Editing a minibinder against SKA complex subunit 1

Target, SKA complex subunit 1: MPRKGPAQSSAAVLKTSQESESNKELELSKKPSKHKDCIREMLFITTAEFENIPAYMKGRFTYDQINNVIQDINKAVVCKYKILKQSLKSMNNATRKLYQRFKDEECKETKGQYFIVDADIKEFTQMKVEKKFHVMLNMLRHCQRLREVRGGIIRYMLQ

Starting binder: QKYKPLSKKELIKFIKEFEKELKKAKTAKEQLAVVKRIGKKYGIPPNFSVFQKYARRYLKLKQ

Modelled complex:
């Protein structure tokens, strides 16, 4: 569970993973855990930031709902990037399929960055990916928590 | 449950402390710990939505 996230683009995992780095496991894969050391988590919105979001953009969403979205985004980011740092030979078939999708979704703009797509939210969280979710992403973009990179798919880049 | 009423003086102290500590946190995990700690200190449920209601009242006091 220890996080080694500096404050830079690789803010710490999890976290969290959530497990104890203490006795969970040592490095099992050949690949260094550079993504884990660099995993950027999205910071939760302050009350001042939420009050400054224009009313038309907020609609009836509450401060808690926006921060619940952030919590789920962070869960998905941690889960995704933990898989990306695993050794391929230690993966089961389902995990290998996820790994291949993550690699296929990378592009020039994602180099050195943390990003998610709608499929990652669907995979790792219970949140429904529908209009309400995307409205909340717009609010997070307003608060400079993410930016969009559009192409064949929309990539949400953690800022 | 019911939200604990805070006096004007308590409300100002609560929101200022919450926002100061939230800004100091460098990770989301640390931010969650701030909400938990500040909620316990003031007897307020450790929930961002609950904290939002107190923040709205604080902002009205300033204006």
């Amino acid at each position: 569970m220890p996080r080694k996230g500096p404050a830079q683009s690789s803010a710490a995992v999890l976290k969290t993973s959530q497990e104890s780095e203490s006795n969970k496991e040592l490095e099992l894969s050949k690949k260094p855990s550079k993504h884990k050391d660099c995993i950027r988590e999205m910071l939760f919105i302050t009350t001042a930031e939420f009050e400054n979001i224009p009313a038309y953009m907020k609609g009836r969403f509450t401060y808690d709902q926006i921060n619940n979205v952030i919590q789920d985004i962070n869960k998905a980011v941690v889960c995704k990037y933990k898989i990306l740092k695993q050794s391929l030979k230690s993966m089961n078939n389902a995990t290998r399929k996820l790994y291949q999708r993550f690699k296929d979704e990378e592009c020039k703009e994602t180099k050195g960055q943390y990003f998610i797509v709608d499929a990652d939210i669907k995979e790792f969280t219970q949140m429904k990916v529908e209009k309400k979710f995307h409205v909340m992403l717009n609010m997070l973009r307003h608060c400079q928590r993410l930016r969009e990179v559009r192409g064949g798919i929309i990539r949400y880049m953690l800022q | 449950q019911k939200y604990k009423p805070l006096s004007k003086k308590e409300l100002i102290k609560f929101i200022k402390e919450f926002e100061k500590e939230l800004k100091k946190a460098k990770t989301a995990k640390e931010q969650l710990a701030v909400v938990k700690r500040i909620g316990k200190k003031y007897g307020i449920p450790p929930n961002f939505s609950v904290f939002q209601k107190y923040a709205r009242r604080y902002l009205k006091l300033k204006q």

Every structure and outcome here comes from computed predictions, not from measurement.

1. Q: Claim: with Pro5Thr, Ile12Leu, Ala28Gln and Leu32Glu, the binder is predicted to outperform the starting design. Agree or disagree? A: Disagree; it is predicted to bind worse, so the start remains the running best. Binder Ala28 and Leu32 originally rest against target Phe44, while Pro5 and Ile12 make no steady contact. The variant cannot be placed reliably, but polar replacements may suit that aromatic ring poorly.

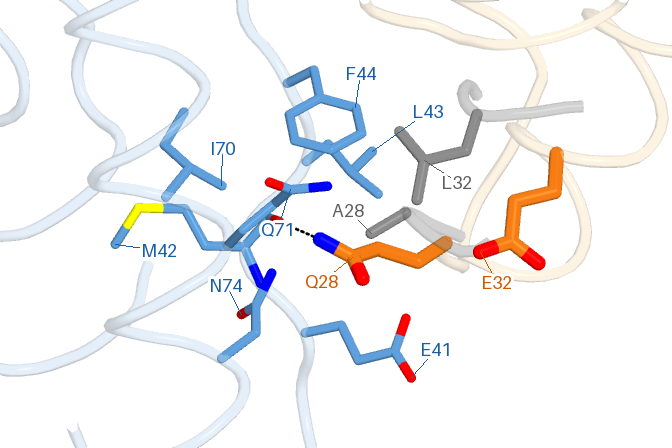
Ala28Gln and Leu32Glu near target Glu41 and Phe44, with old side chains gray, new ones orange and target residues blue. In every panel, a dashed line is a polar contact in that particular model; the description keeps to bonds found in a majority of the models.

2. Q: Are Glu19Leu, Lys29Ile, Arg56Ala and Leu59Lys likely to make the binder stickier? A: No, it is predicted to be far less sticky. Binder Glu19 hydrogen-bonds to the backbone and side chain of target Thr47, which leucine's side chain cannot do. That loss is a plausible cause, though the edits come together and yield no dependable structure.

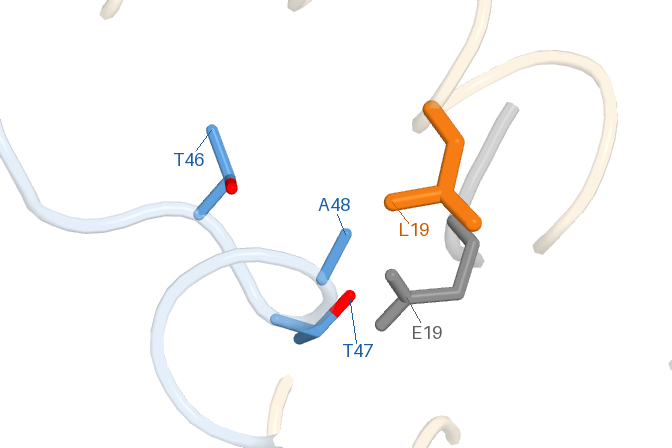
Glu19Leu beside target Thr46, Thr47 and Ala48.

3. Q: If Gln31Phe, Leu32Ile, Gln52Leu and Arg56Gln are made, does binding suffer? A: Yes, predicted binding suffers badly. Binder Gln31 and Gln52 hydrogen-bond to the target backbone at Phe44 and Tyr63, respectively. The new arrangement is uncertain, but hydrophobic replacements presumably forfeit both bonds.

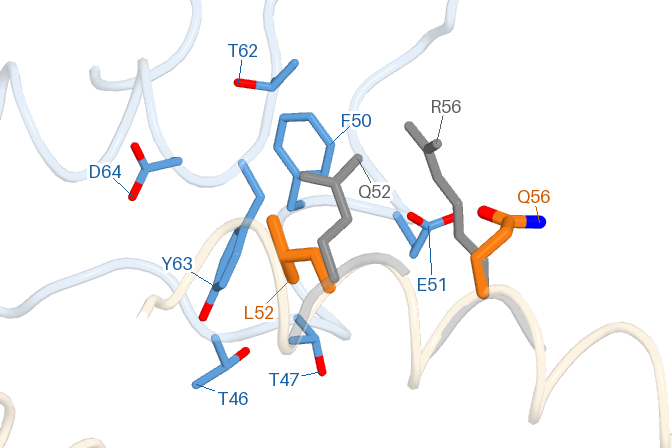
Gln52Leu and Arg56Gln, overlaid on the earlier pose, near target Phe50 and Tyr63.

4. Q: How should the design with Ala28Leu, Gln31Val and Ser49Lys rank against the running best? A: Far below it in predicted binding. Binder Ser49 lies against target Asp64, so lysine might offer a favorable charge, yet no convincing complex emerges. Losing the binder's Gln31 amide may outweigh any such attraction.

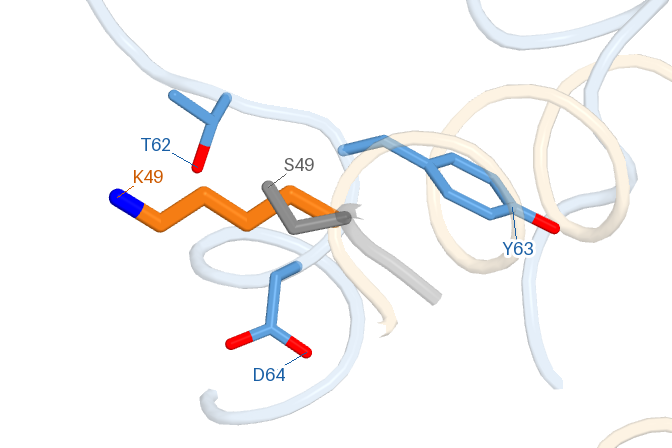
Ser49Lys, overlaid on the earlier pose, near target Asp64.

5. Q: Does Glu19Arg enhance binding? A: No, it sharply reduces predicted binding. This lone edit shows that binder position 19 matters. Although its new contacts are unresolved, arginine is a long, positive hydrogen-bond donor, probably a poor substitute for an acceptor facing the backbone of target Thr47.

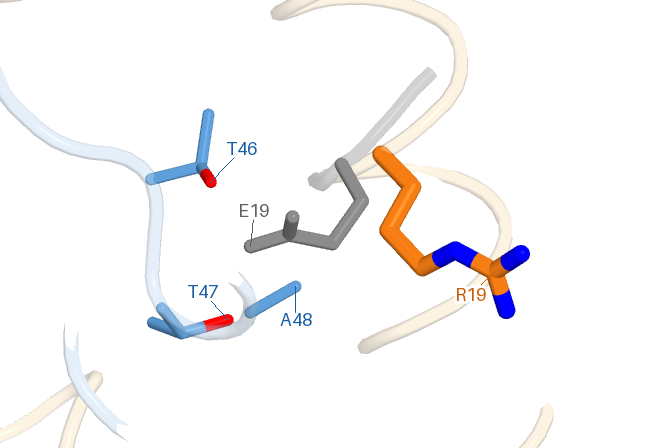
Glu19Arg, overlaid on the earlier pose, near target Thr47.

6. Q: Are Phe18Leu, Glu19Gln and Thr27Asp predicted to strengthen or weaken binding? A: They are predicted to weaken it greatly. Binder Phe18 and Thr27 only graze the target beforehand. Glutamine keeps the shape of binder Glu19 without its charge, hinting that target Thr47 prefers a carboxylate, but the edit is not isolated and the variant's placement is unclear.

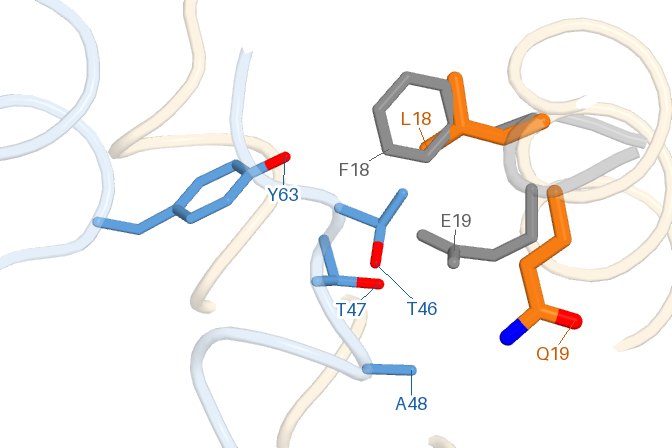
Glu19Gln and Phe18Leu, overlaid on the earlier pose, near target Thr47 and Tyr63.

7. Q: Claim: Leu32Glu, Ser49Asp, Gln52Asn and Lys53Glu improve predicted binding. Agree or disagree? A: Disagree; predicted binding is far worse. Binder Leu32 gives up a hydrophobic contact with target Phe44, and an acid replaces binder Ser49 next to target Asp64. Charge repulsion is a reasonable guess, with no reliable structure to confirm it.

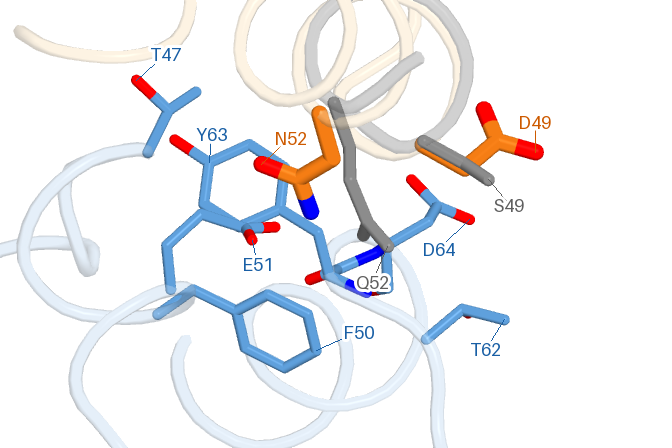
Gln52Asn and Ser49Asp, overlaid on the earlier pose, near target Tyr63 and Asp64.

8. Q: Are Glu19Gln, Gln31Trp, Gln52Leu and Ala55Tyr likely to make the binder stickier? A: No, it is expected to be less sticky. The edits alter the binder's hydrogen-bond partners for target Thr47, Phe44 and Tyr63, and put a large ring where binder Ala55 meets Thr47. The fit is undetermined, but added bulk apparently fails to compensate.

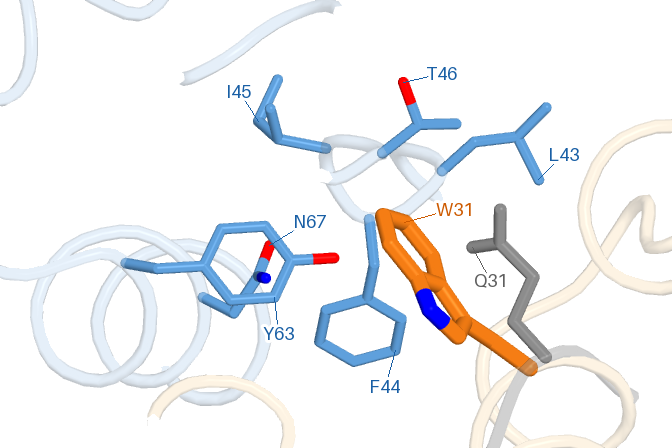
Gln31Trp, overlaid on the earlier pose, near target Leu43 and Phe44.

9. Q: If Glu19Ile, Lys29Asp and Leu59Asn are made, does binding suffer? A: Yes, predicted binding drops steeply, leaving no trustworthy complex. Isoleucine cannot reproduce the hydrogen bonds of binder Glu19 to target Thr47. Binder Lys29 also brushes target Glu41, so reversing its charge may add repulsion.

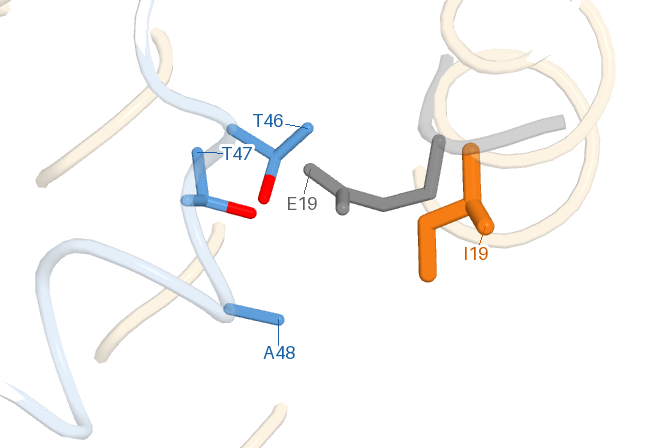
Glu19Ile, overlaid on the earlier pose, near target Thr47.

10. Q: How should Gln31Met rank against the running best? A: Below it in predicted binding. Binder Gln31 nestles against target Leu43 and Phe44 and hydrogen-bonds to the Phe44 backbone. Methionine is similar in size but lacks the amide, so the missing bond is the likely cost, although its own position is uncertain.

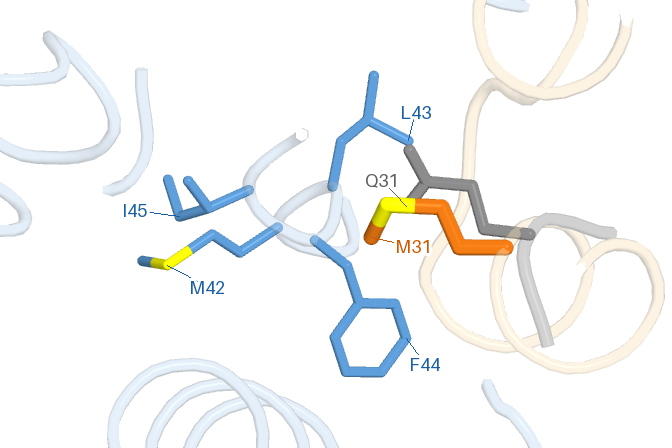
Gln31Met, overlaid on the earlier pose, near target Leu43 and Phe44.

11. Q: Do Gln31Lys, Ser49Lys, Gln52Arg and Leu59Arg enhance binding? A: No, they greatly reduce predicted binding. Binder positions 49 and 59 face target Asp64 and Glu51, yet the added positive charges produce no well-defined complex. General attraction probably cannot replace the glutamines' specific bonds to the target backbone.

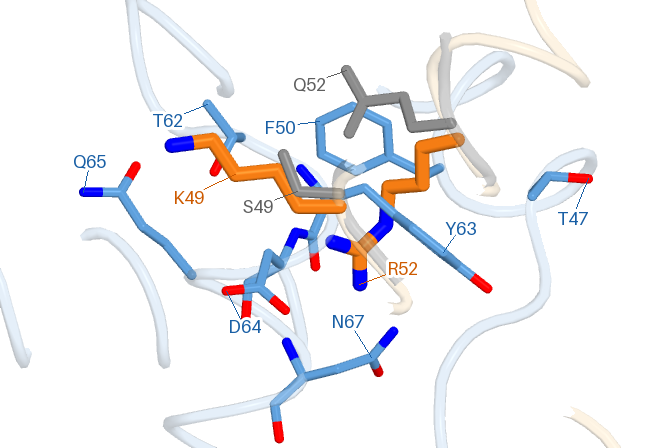
Gln52Arg and Ser49Lys, overlaid on the earlier pose, near target Tyr63 and Asp64.

12. Q: Are Leu22Arg, Ala25Asp, Asn47Ser and Leu59Arg predicted to strengthen or weaken binding? A: They are predicted to weaken it severely. Binder Leu22 and Leu59 lean on target Thr46 and Glu51, respectively. Arginines may disrupt that packing, but without a credible model no single edit can be blamed.

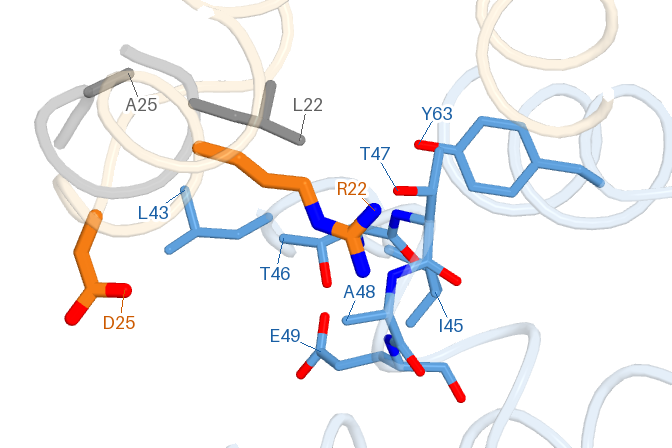
Leu22Arg and Ala25Asp, overlaid on the earlier pose, near target Leu43 and Thr46.

13. Q: Claim: Ala28Ile, Gln31Ile, Leu32Val and Ser49Phe give a better predicted binder. Agree or disagree? A: Disagree; it is predicted to bind far worse. The binder again loses its Gln31 amide, and a bulky ring replaces the serine beside target Asp64. Either could hurt, and the new contacts cannot be established.

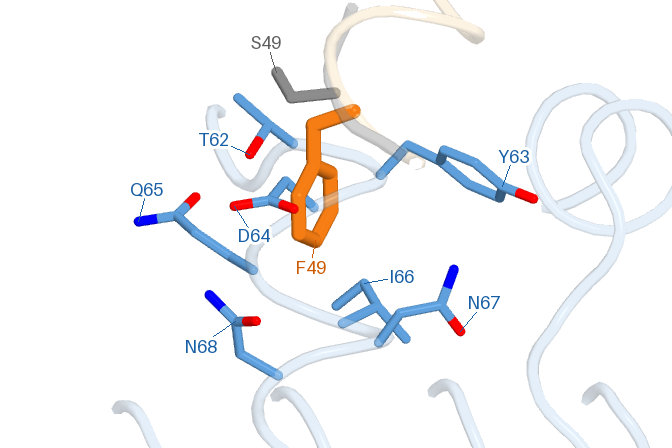
Ser49Phe, overlaid on the earlier pose, near target Asp64 and Asn67.

14. Q: Is Ala28Val likely to make the binder stickier? A: Yes, it is predicted to be far stickier and becomes the running best. On the binder's second helix, Ala28 touches target Glu41 and Phe44, whereas Val28 touches Glu41 and Leu43. The binder shifts: its Gln52 hydrogen-bonds to target Asn67, its Ala55 meets target Tyr63, and its Arg56 forms a salt bridge with target Asp64. Binder Leu22, Leu32 and Gln52 lose their packing against target Thr46, Phe44 and Tyr63, respectively. A little extra hydrophobic bulk seems to reseat the whole interface.

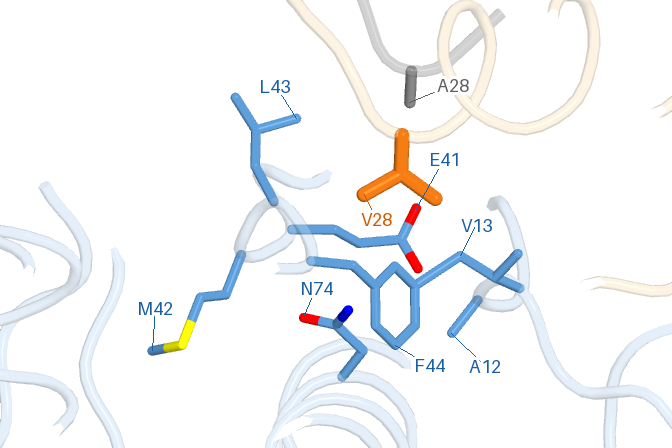
Ala28Val near target Glu41, Leu43 and Phe44, with the old binder overlaid on the new pose.

15. Q: If Phe14Leu, Glu19Asp and Asn47Ser are added, does binding suffer? A: No, predicted binding improves, and all three carry forward. On the binder's first helix, Asp19 keeps glutamate's contacts with target Thr46 and Thr47 and adds a hydrogen bond to the target's Ala48 backbone. The pose shifts, and binder Ile15 reaches Thr47. The shorter acid may better cap the exposed backbone NH groups where this target helix begins. Binder positions 14 and 47 make no steady contact before or after, but could contribute indirectly.

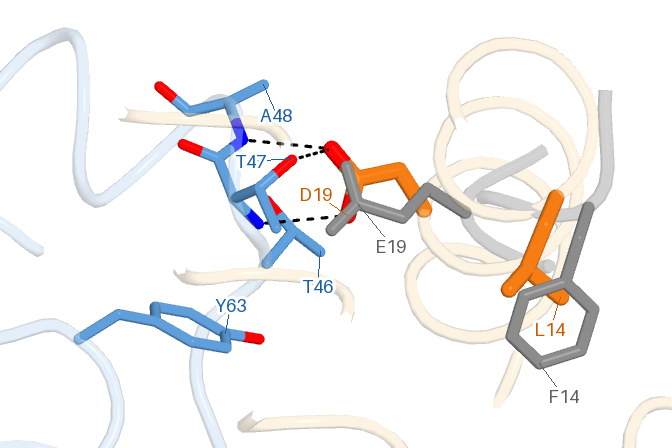
Glu19Asp and Phe14Leu with target Thr46, Thr47, Ala48 and Tyr63.

16. Q: How should the design with Leu22Asp, Lys29Gln and Gln31Asp rank against the running best? A: Far below it in predicted binding, with no clear docking geometry. Aspartate may be too short to replace binder Gln31 at the target's Phe44 backbone, and it lacks the amide's donor group. Binder Asp22 also puts a charge where leucine skims target Ile45 and Thr46.

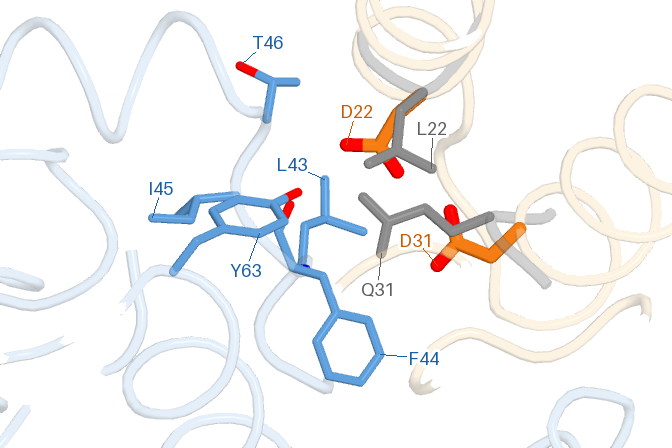
Gln31Asp and Leu22Asp, overlaid on the earlier pose, near target Phe44, Ile45 and Thr46.

17. Q: Do Pro5Lys, Leu32Tyr, Gln52Asn and Arg56Asp enhance binding? A: Yes, they enhance predicted binding, and this design becomes the running best. Binder Tyr32 reaches target Phe44, which Leu32 no longer touches. On the binder's third helix, Asn52 keeps the hydrogen bond to target Asn67, adds one to Asp64 and packs against Tyr63. Binder Asp56 trades arginine's salt bridge for packing against target Thr62 and Tyr63 and hydrogen bonds to the Tyr63 and Asp64 backbone. As the binder shifts, its Lys53 pairs with Asp64, its Phe18 meets Tyr63 and its Phe48 leaves Asn67; its position 5 still makes no steady contact. Shorter polar side chains may allow a closer fit, though the credit is shared.

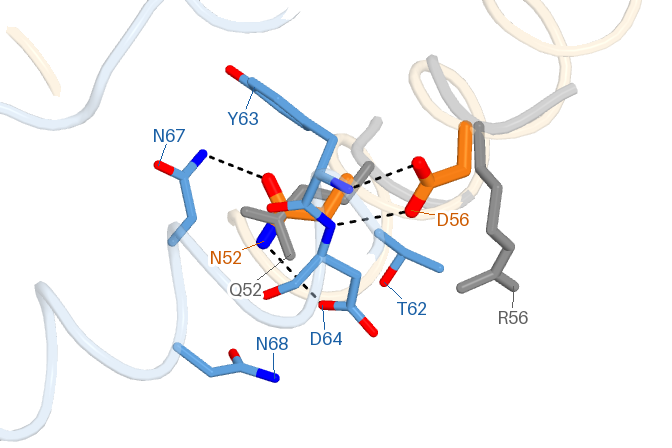
Gln52Asn and Arg56Asp with target Thr62, Tyr63, Asp64 and Asn67.

18. Q: Are Lys26Val, Gln31Tyr, Phe48Ile and Lys62Asn predicted to strengthen or weaken binding? A: They are predicted to weaken it and are dropped. Binder Tyr31 and Ile48 still touch target Phe44, but position 31 loses its backbone hydrogen bond and its contact with target Leu43. Binder Asn62 offers target Glu51 a hydrogen bond in place of a salt bridge, while binder position 26 stays peripheral. The lost polar interactions probably contribute.

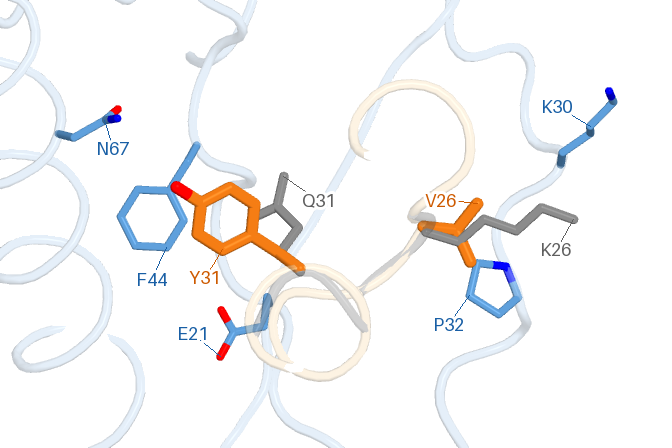
Gln31Tyr and Lys26Val near target Lys30, Pro32 and Phe44, with the old binder overlaid on the new pose.

19. Q: Claim: Val28Ala, Gln31Met and Asn52Glu improve predicted binding. Agree or disagree? A: Disagree; predicted binding is far worse, so the running best stands. Binder Ala28 loses target Leu43, and binder Met31 keeps its packing but not its hydrogen bond. Binder Glu52 forfeits the bonds to target Asp64 and Asn67. In the shifted pose, binder Glu52 and Asp56 both sit near Asp64, probably repelling it, while binder Phe18 and Tyr32 lose their aromatic partners.

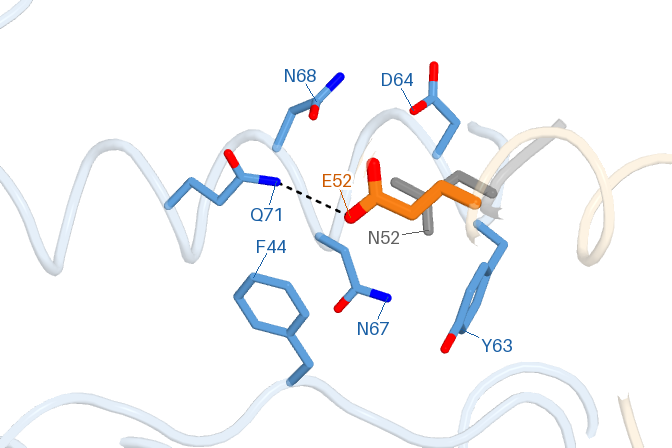
Asn52Glu near target Tyr63, Asp64 and Asn67.

The best overall is design 17, which has a confidently modelled interface and is predicted to bind far better than the start. It carries Pro5Lys, Phe14Leu, Glu19Asp, Ala28Val, Leu32Tyr, Asn47Ser, Gln52Asn and Arg56Asp.

Final binder: QKYKKLSKKELIKLIKEFDKELKKAKTVKEQYAVVKRIGKKYGIPPSFSVFNKYADRYLKLKQ

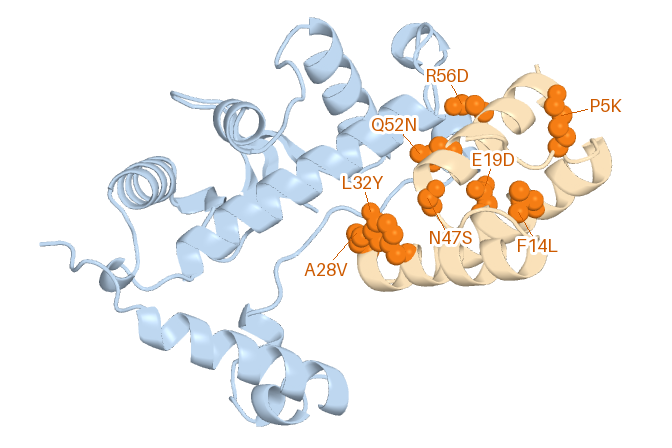
The final complex, with the target pale blue, the binder pale orange and side chains that differ from the start as orange spheres.

The predictions favor a binder that hydrogen-bonds to this target's backbone and packs closely around those bonds. Single edits give the firmest support to three binder positions: valine at 28 against target Glu41 and Leu43, glutamine at 31 for the Phe44 backbone, and an acid at 19 for Thr47.

Grouped edits and modelled contacts further favor aspartate as that acid, binder Asn52 for target Asp64 and Asn67, and binder Asp56 for the target backbone at Tyr63 and Asp64. Binder Tyr32 and Phe48 cover target Phe44, while binder Phe18, Ala55 and Leu59 surround target Tyr63. Binder Lys53 and Lys62 pair with target Asp64 and Glu51.

The predictions disfavor replacing binder Gln31 or removing the acid at 19. Less certainly, they disfavor acids at binder positions 49 and 52 near target Asp64, charges in place of binder Leu22 or Leu59, and adding bulk or charge at the expense of existing hydrogen bonds.